User: The target is a bacterial EndoU nuclease domain-containing protein from Bacillota.

Target sequence: MDAGGRWQKFVTNSKSQVNKWVEEGLRSGKAQFLPNNQDGSYKIITDLGETIGTRGETKIQTIVGGDGMIWTSYPIK

Starting nanobody, numbered sequentially: QVQLVESGGGLVQAGGSLRLSCAASGRNVEILFNGWFRQAPGKERDIVAAIEWDGGNTYYADSVKGRFTISRDNAKNTVYLQMNSLKPEDTAVYYCNALYRYDGSTELYGSWGQGTQVTVSS

Co-folded model of the target and the binder:
């Protein structure tokens, strides 16, 4: 699945920078945790308050799979 | 690698209580997030509750709100799930999950516990 890959891109290609944004969200005290309708997964969504996506997105969404691992992260509006 | 050790499961009558524990081991790690999940036979693993270590921000599935409480003890690197007013539909294997990183690293990791059975009889 390349959801979010082609049209919802981070302003960086740096994996370490994306990981820092994920961690920032998890430390923020403002993360929203939502169920996801894919394979027992769930979403963690945080507004980081800074532009992180190529279309001006400031929120990061991280998908944690039913196996408990981070499947993907991408910017959202 | 962080290892997660779950405890506290068992058999309980409807209306009863159990407290699950999940102790995380590992040197120079910071737990960023902990979740409790459950899986009943024939069903997918579903999130039950979650907590951020820094802010105490919590999440509960609608089916457990008001009955379950997630909490943490940072000194022991342990997260708890207090389960009150238990119902037969709470019967499942409960799994602890942690997302973490090592100090000085930007790499993120996840670990699961082995699961603890909770059985609620009517």
């Amino acid at each position: 699945m390349d959801a979010g890959g082609r049209w919802q891109k981070f302003v960086t290609n740096s994996k370490s920078q994306v990981n820092k944004w994920v961690e920032e969200g998890l430390r923020s005290g403002k993360a929203q945790f939502l169920p996801n309708n894919q394979d027992g997964s769930y979403k963690i969504i945080t507004d980081l308050g800074e532009t992180i996506g190529t279309r001006g997105e400031t929120k990061i969404q991280t998908i944690v799979g039913g196996d408990g691992m981070i499947w993907t992260s991408y910017p959202i509006k | 690698q962080v290892q997660l050790v779950e405890s506290g499961g068992g058999l309980v009558q409807a209306g009863g209580s159990l407290r699950l524990s999940c102790a995380a081991s590992g040197r120079n790690v910071e737990i960023l997030f902990n979740g409790w999940f459950r899986q009943a036979p024939g069903k997918e693993r579903d999130i039950v509750a979650a907590i951020e270590w820094d802010g105490g921000n919590t999440y509960y599935a609608d089916s457990v709100k008001g009955r379950f409480t997630i909490s943490r003890d940072n000194a022991k690197n342990t997260v708890y799930l207090q389960m009150n007013s238990l119902k037969p539909e709470d019967t499942a294997v409960y799994y602890c999950n942690a997302l973490y990183r090592y100090d000085g690293s930007t790499e993120l990791y996840g670990s699961w516990g082995q699961g603890t059975q909770v059985t609620v009889s009517s």

Model: Every structure and outcome here is predicted; none comes from measurement.

User: Is p.Phe33Leu, in CDR1, predicted to strengthen or weaken binding?

Model: Strengthen it, so this mutant becomes the template. Leucine keeps phenylalanine's contacts with target Leu26, Phe33 and Ile44 but gives up Tyr42, which binder Ala50 now reaches. The smaller side chain may fit this hydrophobic patch more comfortably.

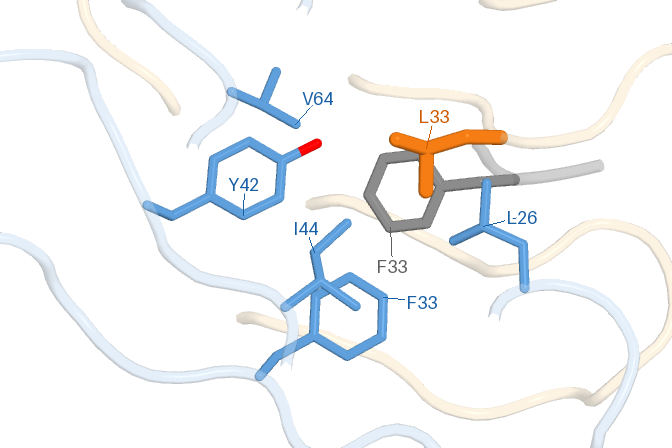
p.Phe33Leu by target Leu26, Phe33 and Tyr42, with the old side chain gray, the new orange and the target blue. These views use one predicted model apiece and draw its polar contacts as dashes; a bond that most other predictions lack is treated as absent in the text.

User: Might p.Asn57Ile, in CDR2, be expected to bind more poorly?

Model: Yes, poorer binding is expected. Asparagine hydrogen-bonds to the target backbone at Gly29 and Ala31. Isoleucine rests against Gly29 and Phe33 but cannot form those bonds, which probably explains the loss.

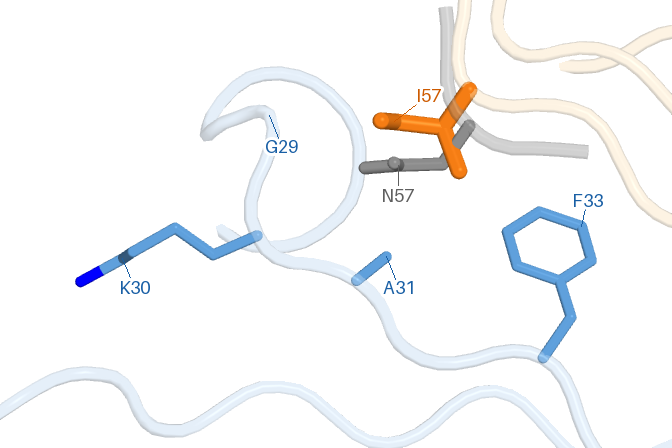
p.Asn57Ile by target Gly29, Ala31 and Phe33.

User: Would p.Asn57His with p.Gly110Leu tighten or loosen the predicted grip?

Model: Loosen it greatly, leaving no reliable binding geometry. Histidine may not reproduce asparagine's backbone bonds, and leucine adds bulk where CDR3's Gly110 grazes target Met69. Either could be responsible.

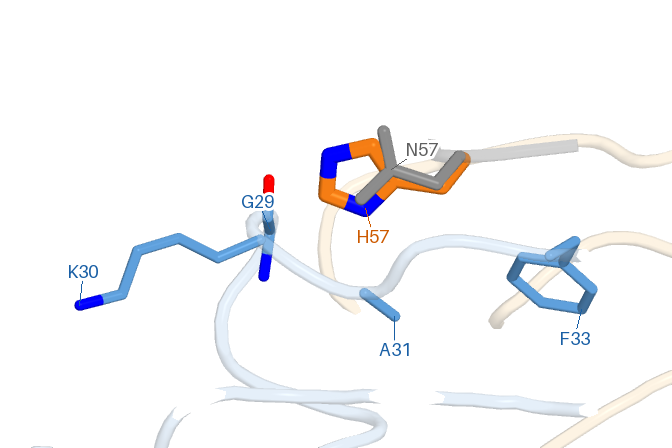
p.Asn57His near target Gly29 and Ala31, overlaid on the template's pose.

User: Is p.Leu33Ile with p.Tyr59Asp predicted to strengthen or weaken binding?

Model: Weaken it sharply, with no dependable placement. CDR2's Tyr59 covers target Phe33, Leu34, Pro35 and Tyr42, a nonpolar surface likely unsuited to aspartate. Isoleucine's different branching at binder position 33 could also contribute.

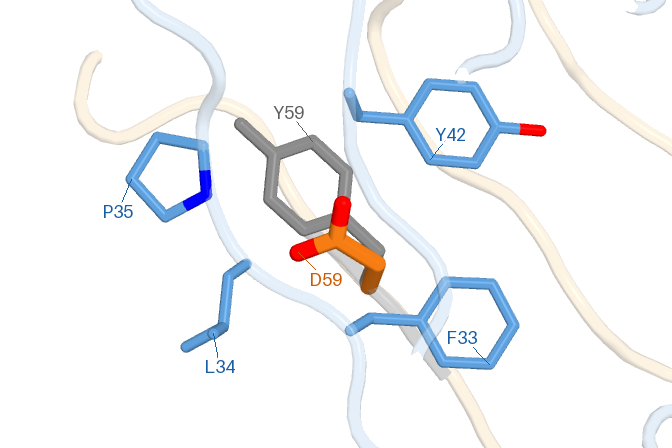
p.Tyr59Asp near target Phe33, Leu34, Pro35 and Tyr42, overlaid on the template's pose.

User: Might p.Asn57Leu with p.Arg101Tyr be expected to bind more poorly?

Model: Yes, far more poorly, and its position on the target is uncertain. Leucine cannot make Asn57's hydrogen bonds, and tyrosine cannot replace the salt bridge from CDR3's Arg101 to target Glu23.

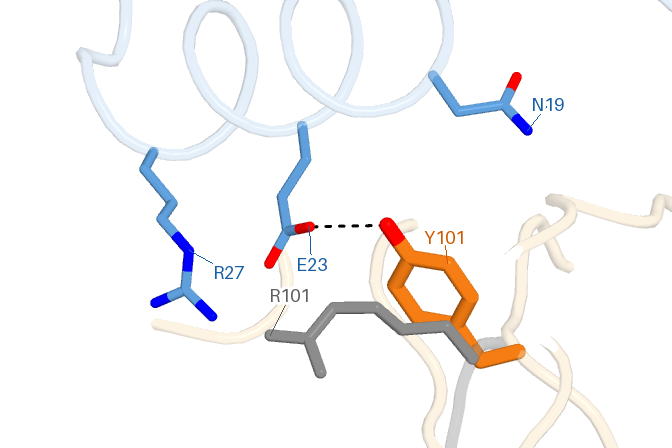
p.Arg101Tyr near target Glu23 and Arg27.

User: Would p.Thr58Trp with p.Tyr59Arg tighten or loosen the modelled grip?

Model: Loosen it. Thr58 only brushes target Phe33, and tryptophan finds no lasting contact. Arg59 touches Phe33 and hydrogen-bonds to its backbone, but loses tyrosine's hold on Leu34, Pro35 and Tyr42, perhaps a poor trade.

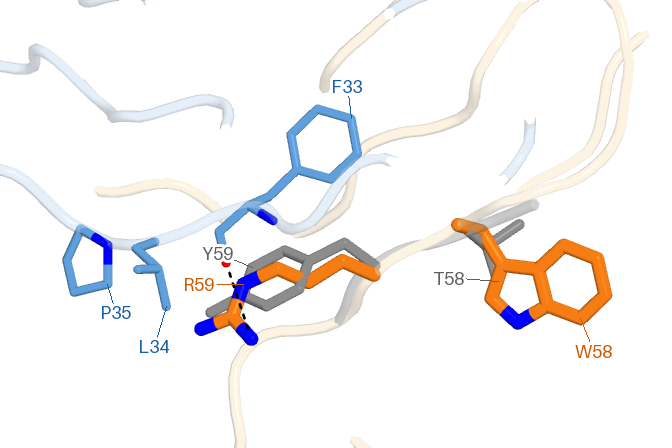
p.Tyr59Arg and p.Thr58Trp by target Phe33, Leu34 and Pro35, with the template overlaid on the new pose.

User: Is p.Tyr59Met with p.Arg101Gly predicted to strengthen or weaken binding?

Model: Weaken it greatly; no convincing complex emerges. The binder loses both the ring over target Phe33 and the charge paired with Glu23, and their effects cannot be separated.

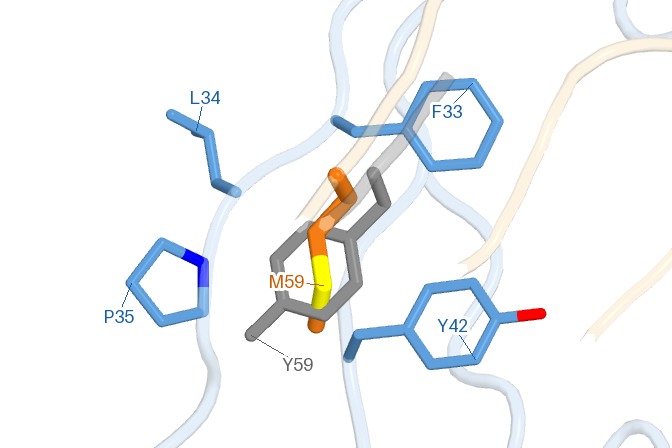
p.Tyr59Met near target Phe33, Leu34, Pro35 and Tyr42.

User: Might p.Asn34Met with p.Glu52Thr be expected to bind more poorly?

Model: No, it should bind better, and both substitutions enter the template. CDR1 position 34 makes no persistent target contact either way. In CDR2, threonine meets target Phe33 as glutamate does. Removing a charge beside that ring may help, though neither substitution is tested alone.

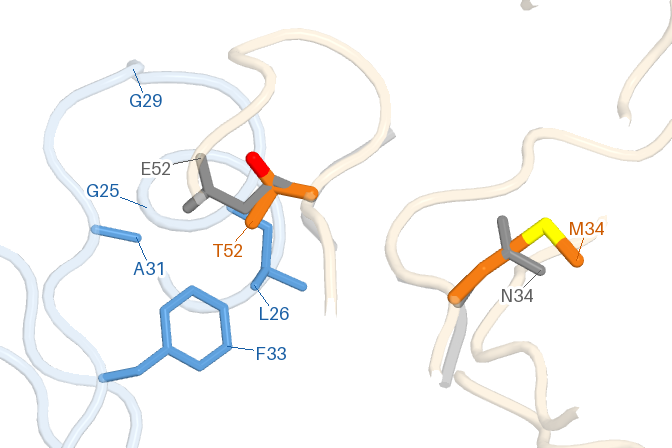
p.Glu52Thr and p.Asn34Met, shown with target Leu26, Gly29 and Phe33.

User: Would p.Glu30Lys with p.Tyr109Arg tighten or loosen the predicted grip?

Model: Tighten it, making this the template. In CDR1, Glu30's salt bridge to target Arg27 gives way to lysine lying against that like charge. CDR3 position 109 goes from skimming target Met69 to skimming Asp67 and Gly68. These contacts do not explain the gain, but the binder also shifts, bringing its Leu32 onto Arg27 and its framework Phe37 onto Gly40 and Ser41.

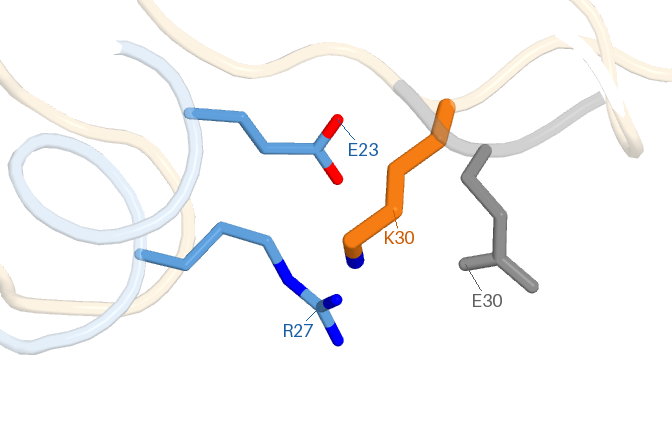
p.Glu30Lys by target Glu23 and Arg27.

User: Is p.Leu99Met with p.Leu108Met, in CDR3, predicted to strengthen or weaken binding?

Model: Weaken it. Position 99 keeps target Tyr42 and Val64 but loses Gly66; position 108 keeps Val22 and Ile70 but loses Asn19 and Gly68. Branched leucine may fill these sites better than flexible methionine.

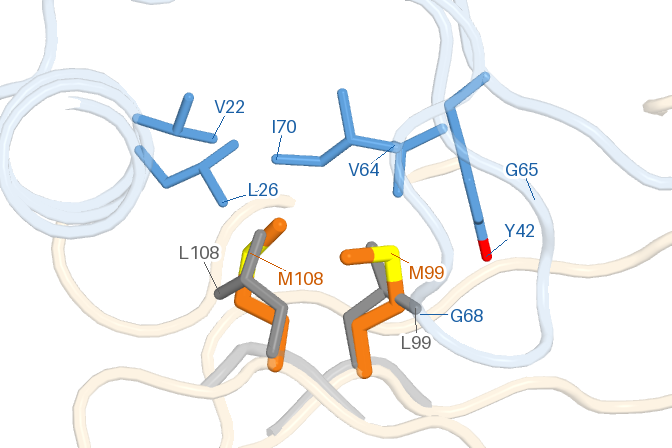
p.Leu99Met and p.Leu108Met by target Val22, Tyr42, Val64 and Ile70.

User: Might p.Leu32Phe, in CDR1, be expected to bind more poorly?

Model: Yes, much more poorly. Both side chains touch target Glu23, Leu26 and Arg27, but elsewhere binder Arg45 loses its salt bridge to Asp39, Thr52 leaves Leu26, and Tyr59 leaves Leu34. The larger ring may pry the interface apart.

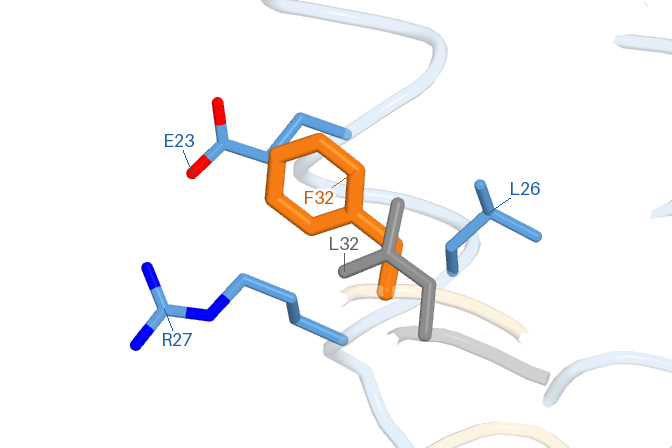
p.Leu32Phe by target Glu23, Leu26 and Arg27.

User: Would p.Tyr59Trp with p.Asn97Ser tighten or loosen the modelled grip?

Model: Loosen it greatly. Tryptophan keeps target Phe33 but loses Leu34. CDR3's Asn97 hydrogen-bonds to target Tyr42 and the Gly66 backbone, whereas serine, probably too short, makes no stable contact.

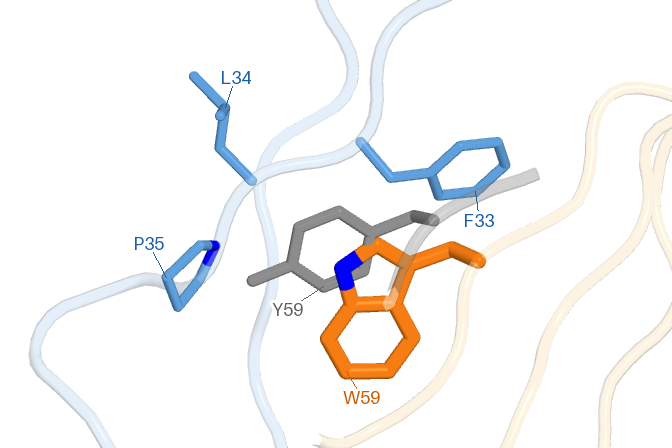
p.Tyr59Trp by target Phe33, Leu34 and Pro35.

User: Is p.Leu99Arg with p.Leu108Asn predicted to strengthen or weaken binding?

Model: Weaken it sharply, and the binder shifts. Arg99 trades packing against target Tyr42, Val64 and Gly66 for a hydrogen bond to the Gly68 backbone. Asn108 keeps only Ile70. Polar side chains seem ill-suited to this largely hydrophobic surface.

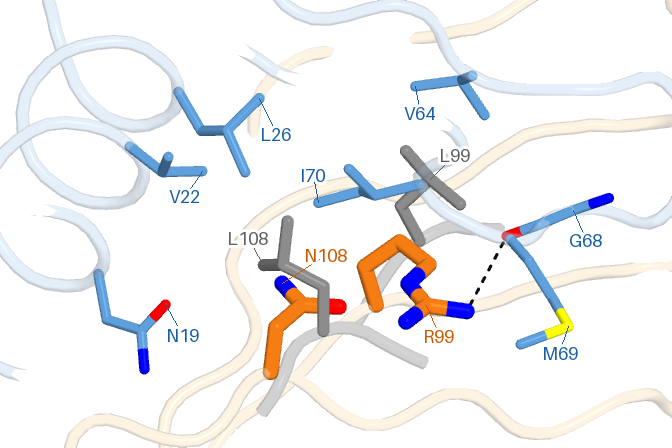
p.Leu99Arg and p.Leu108Asn by target Val22, Val64, Gly68 and Ile70.

User: Might p.Lys30Arg with p.Leu33Ser be expected to bind more poorly?

Model: Yes, far poorer binding is expected. Binder position 30 comes away from target Arg27. Serine retains target Phe33 but loses Leu26 and Tyr42, probably leaving that hydrophobic patch underfilled.

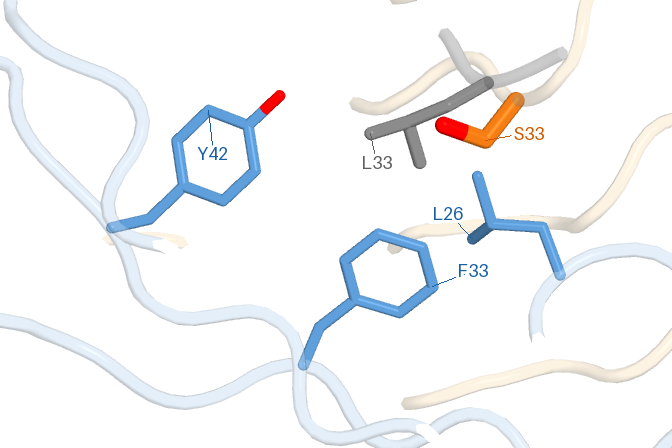
p.Leu33Ser by target Leu26, Phe33 and Tyr42.

User: Would p.Tyr59Trp with p.Ser111Pro tighten or loosen the predicted grip?

Model: Loosen it greatly. Tryptophan again loses target Leu34, while CDR3 position 111 goes from grazing target Gly66 to grazing Gly68. The binder shifts and its Leu33 leaves Tyr42. Tryptophan's bulk or proline's rigidity could be the cause.

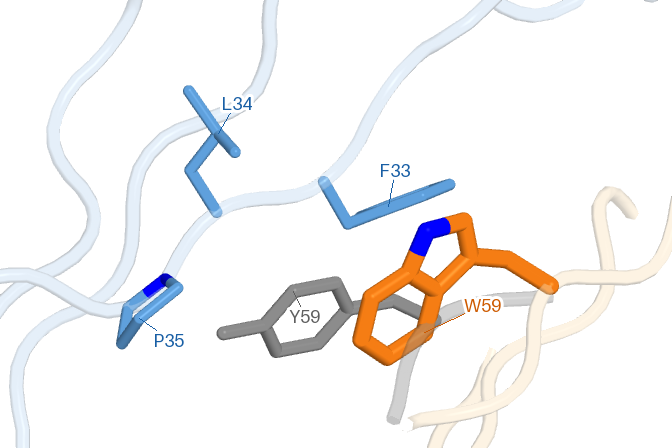
p.Tyr59Trp by target Phe33, Leu34 and Pro35.

User: Is p.Lys30Arg alone predicted to strengthen or weaken binding?

Model: Neither; predicted binding stays about the same, and the template keeps lysine. Arginine no longer presses against target Arg27 but holds the same charge nearby. This points to p.Leu33Ser as the main cause of their joint loss.

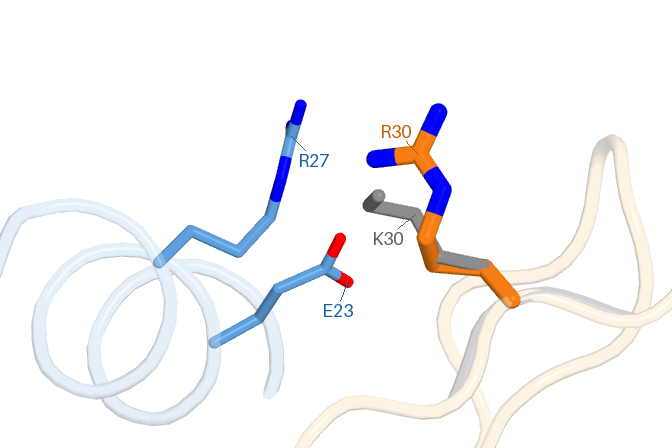
p.Lys30Arg by target Glu23 and Arg27.

User: Might p.Tyr59Leu with p.Arg101Gly be expected to bind more poorly?

Model: Yes, much more poorly. Leucine keeps target Phe33 and swaps Leu34 for Tyr42. Glycine forfeits the salt bridge to target Glu23; binder Lys30 takes it over, apparently without making up the loss.

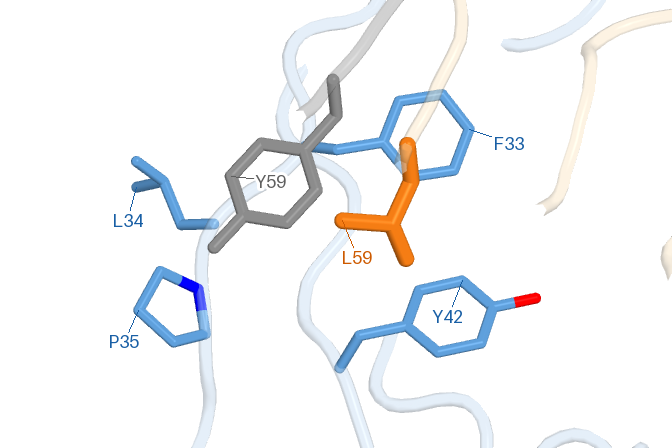
p.Tyr59Leu by target Phe33, Leu34 and Tyr42.

User: Which design comes out best?

Model: The template carrying p.Glu30Lys, p.Phe33Leu, p.Asn34Met, p.Glu52Thr and p.Tyr109Arg. It is predicted to bind far better than the starting nanobody, with a confidently modelled interface.

Final sequence: QVQLVESGGGLVQAGGSLRLSCAASGRNVKILLMGWFRQAPGKERDIVAAITWDGGNTYYADSVKGRFTISRDNAKNTVYLQMNSLKPEDTAVYYCNALYRYDGSTELRGSWGQGTQVTVSS

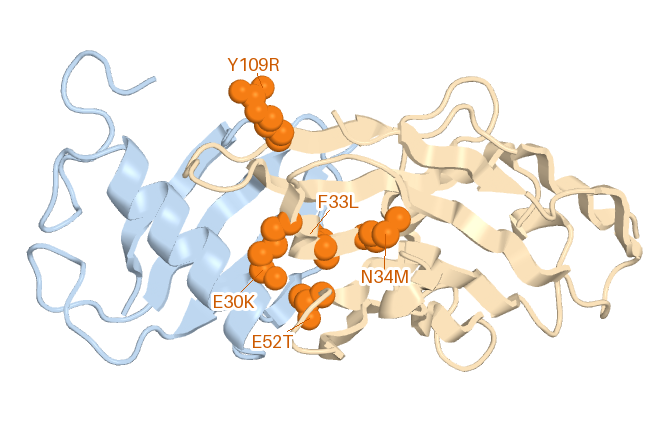
The final complex, with the target pale blue, the binder pale orange and substituted side chains as orange spheres.

User: What does this target want from a binder?

Model: The predictions favor medium-sized hydrophobic side chains: binder Leu32 and Leu33 around target Leu26, Leu99 against Tyr42 and Val64, and Leu108 against Val22 and Ile70. Binder Tyr59 and Thr52 cover target Phe33, while framework Phe37 meets Tyr42.

Around these, they favor matched polar groups: binder Asn57 for the backbone of Gly29 and Ala31, Asn97 for Tyr42 and Gly66, and Arg101 for Glu23. Binder Arg45 and Asp54 also form salt bridges with Asp39 and Arg27, though neither is varied.

They disfavor phenylalanine at binder position 32, serine or a return to phenylalanine at 33, and isoleucine at 57. Every mutant replacing Tyr59, Asn97, Leu99, Arg101 or Leu108 also fares worse, but each carries paired substitutions, so the case for any one of these residues is less certain.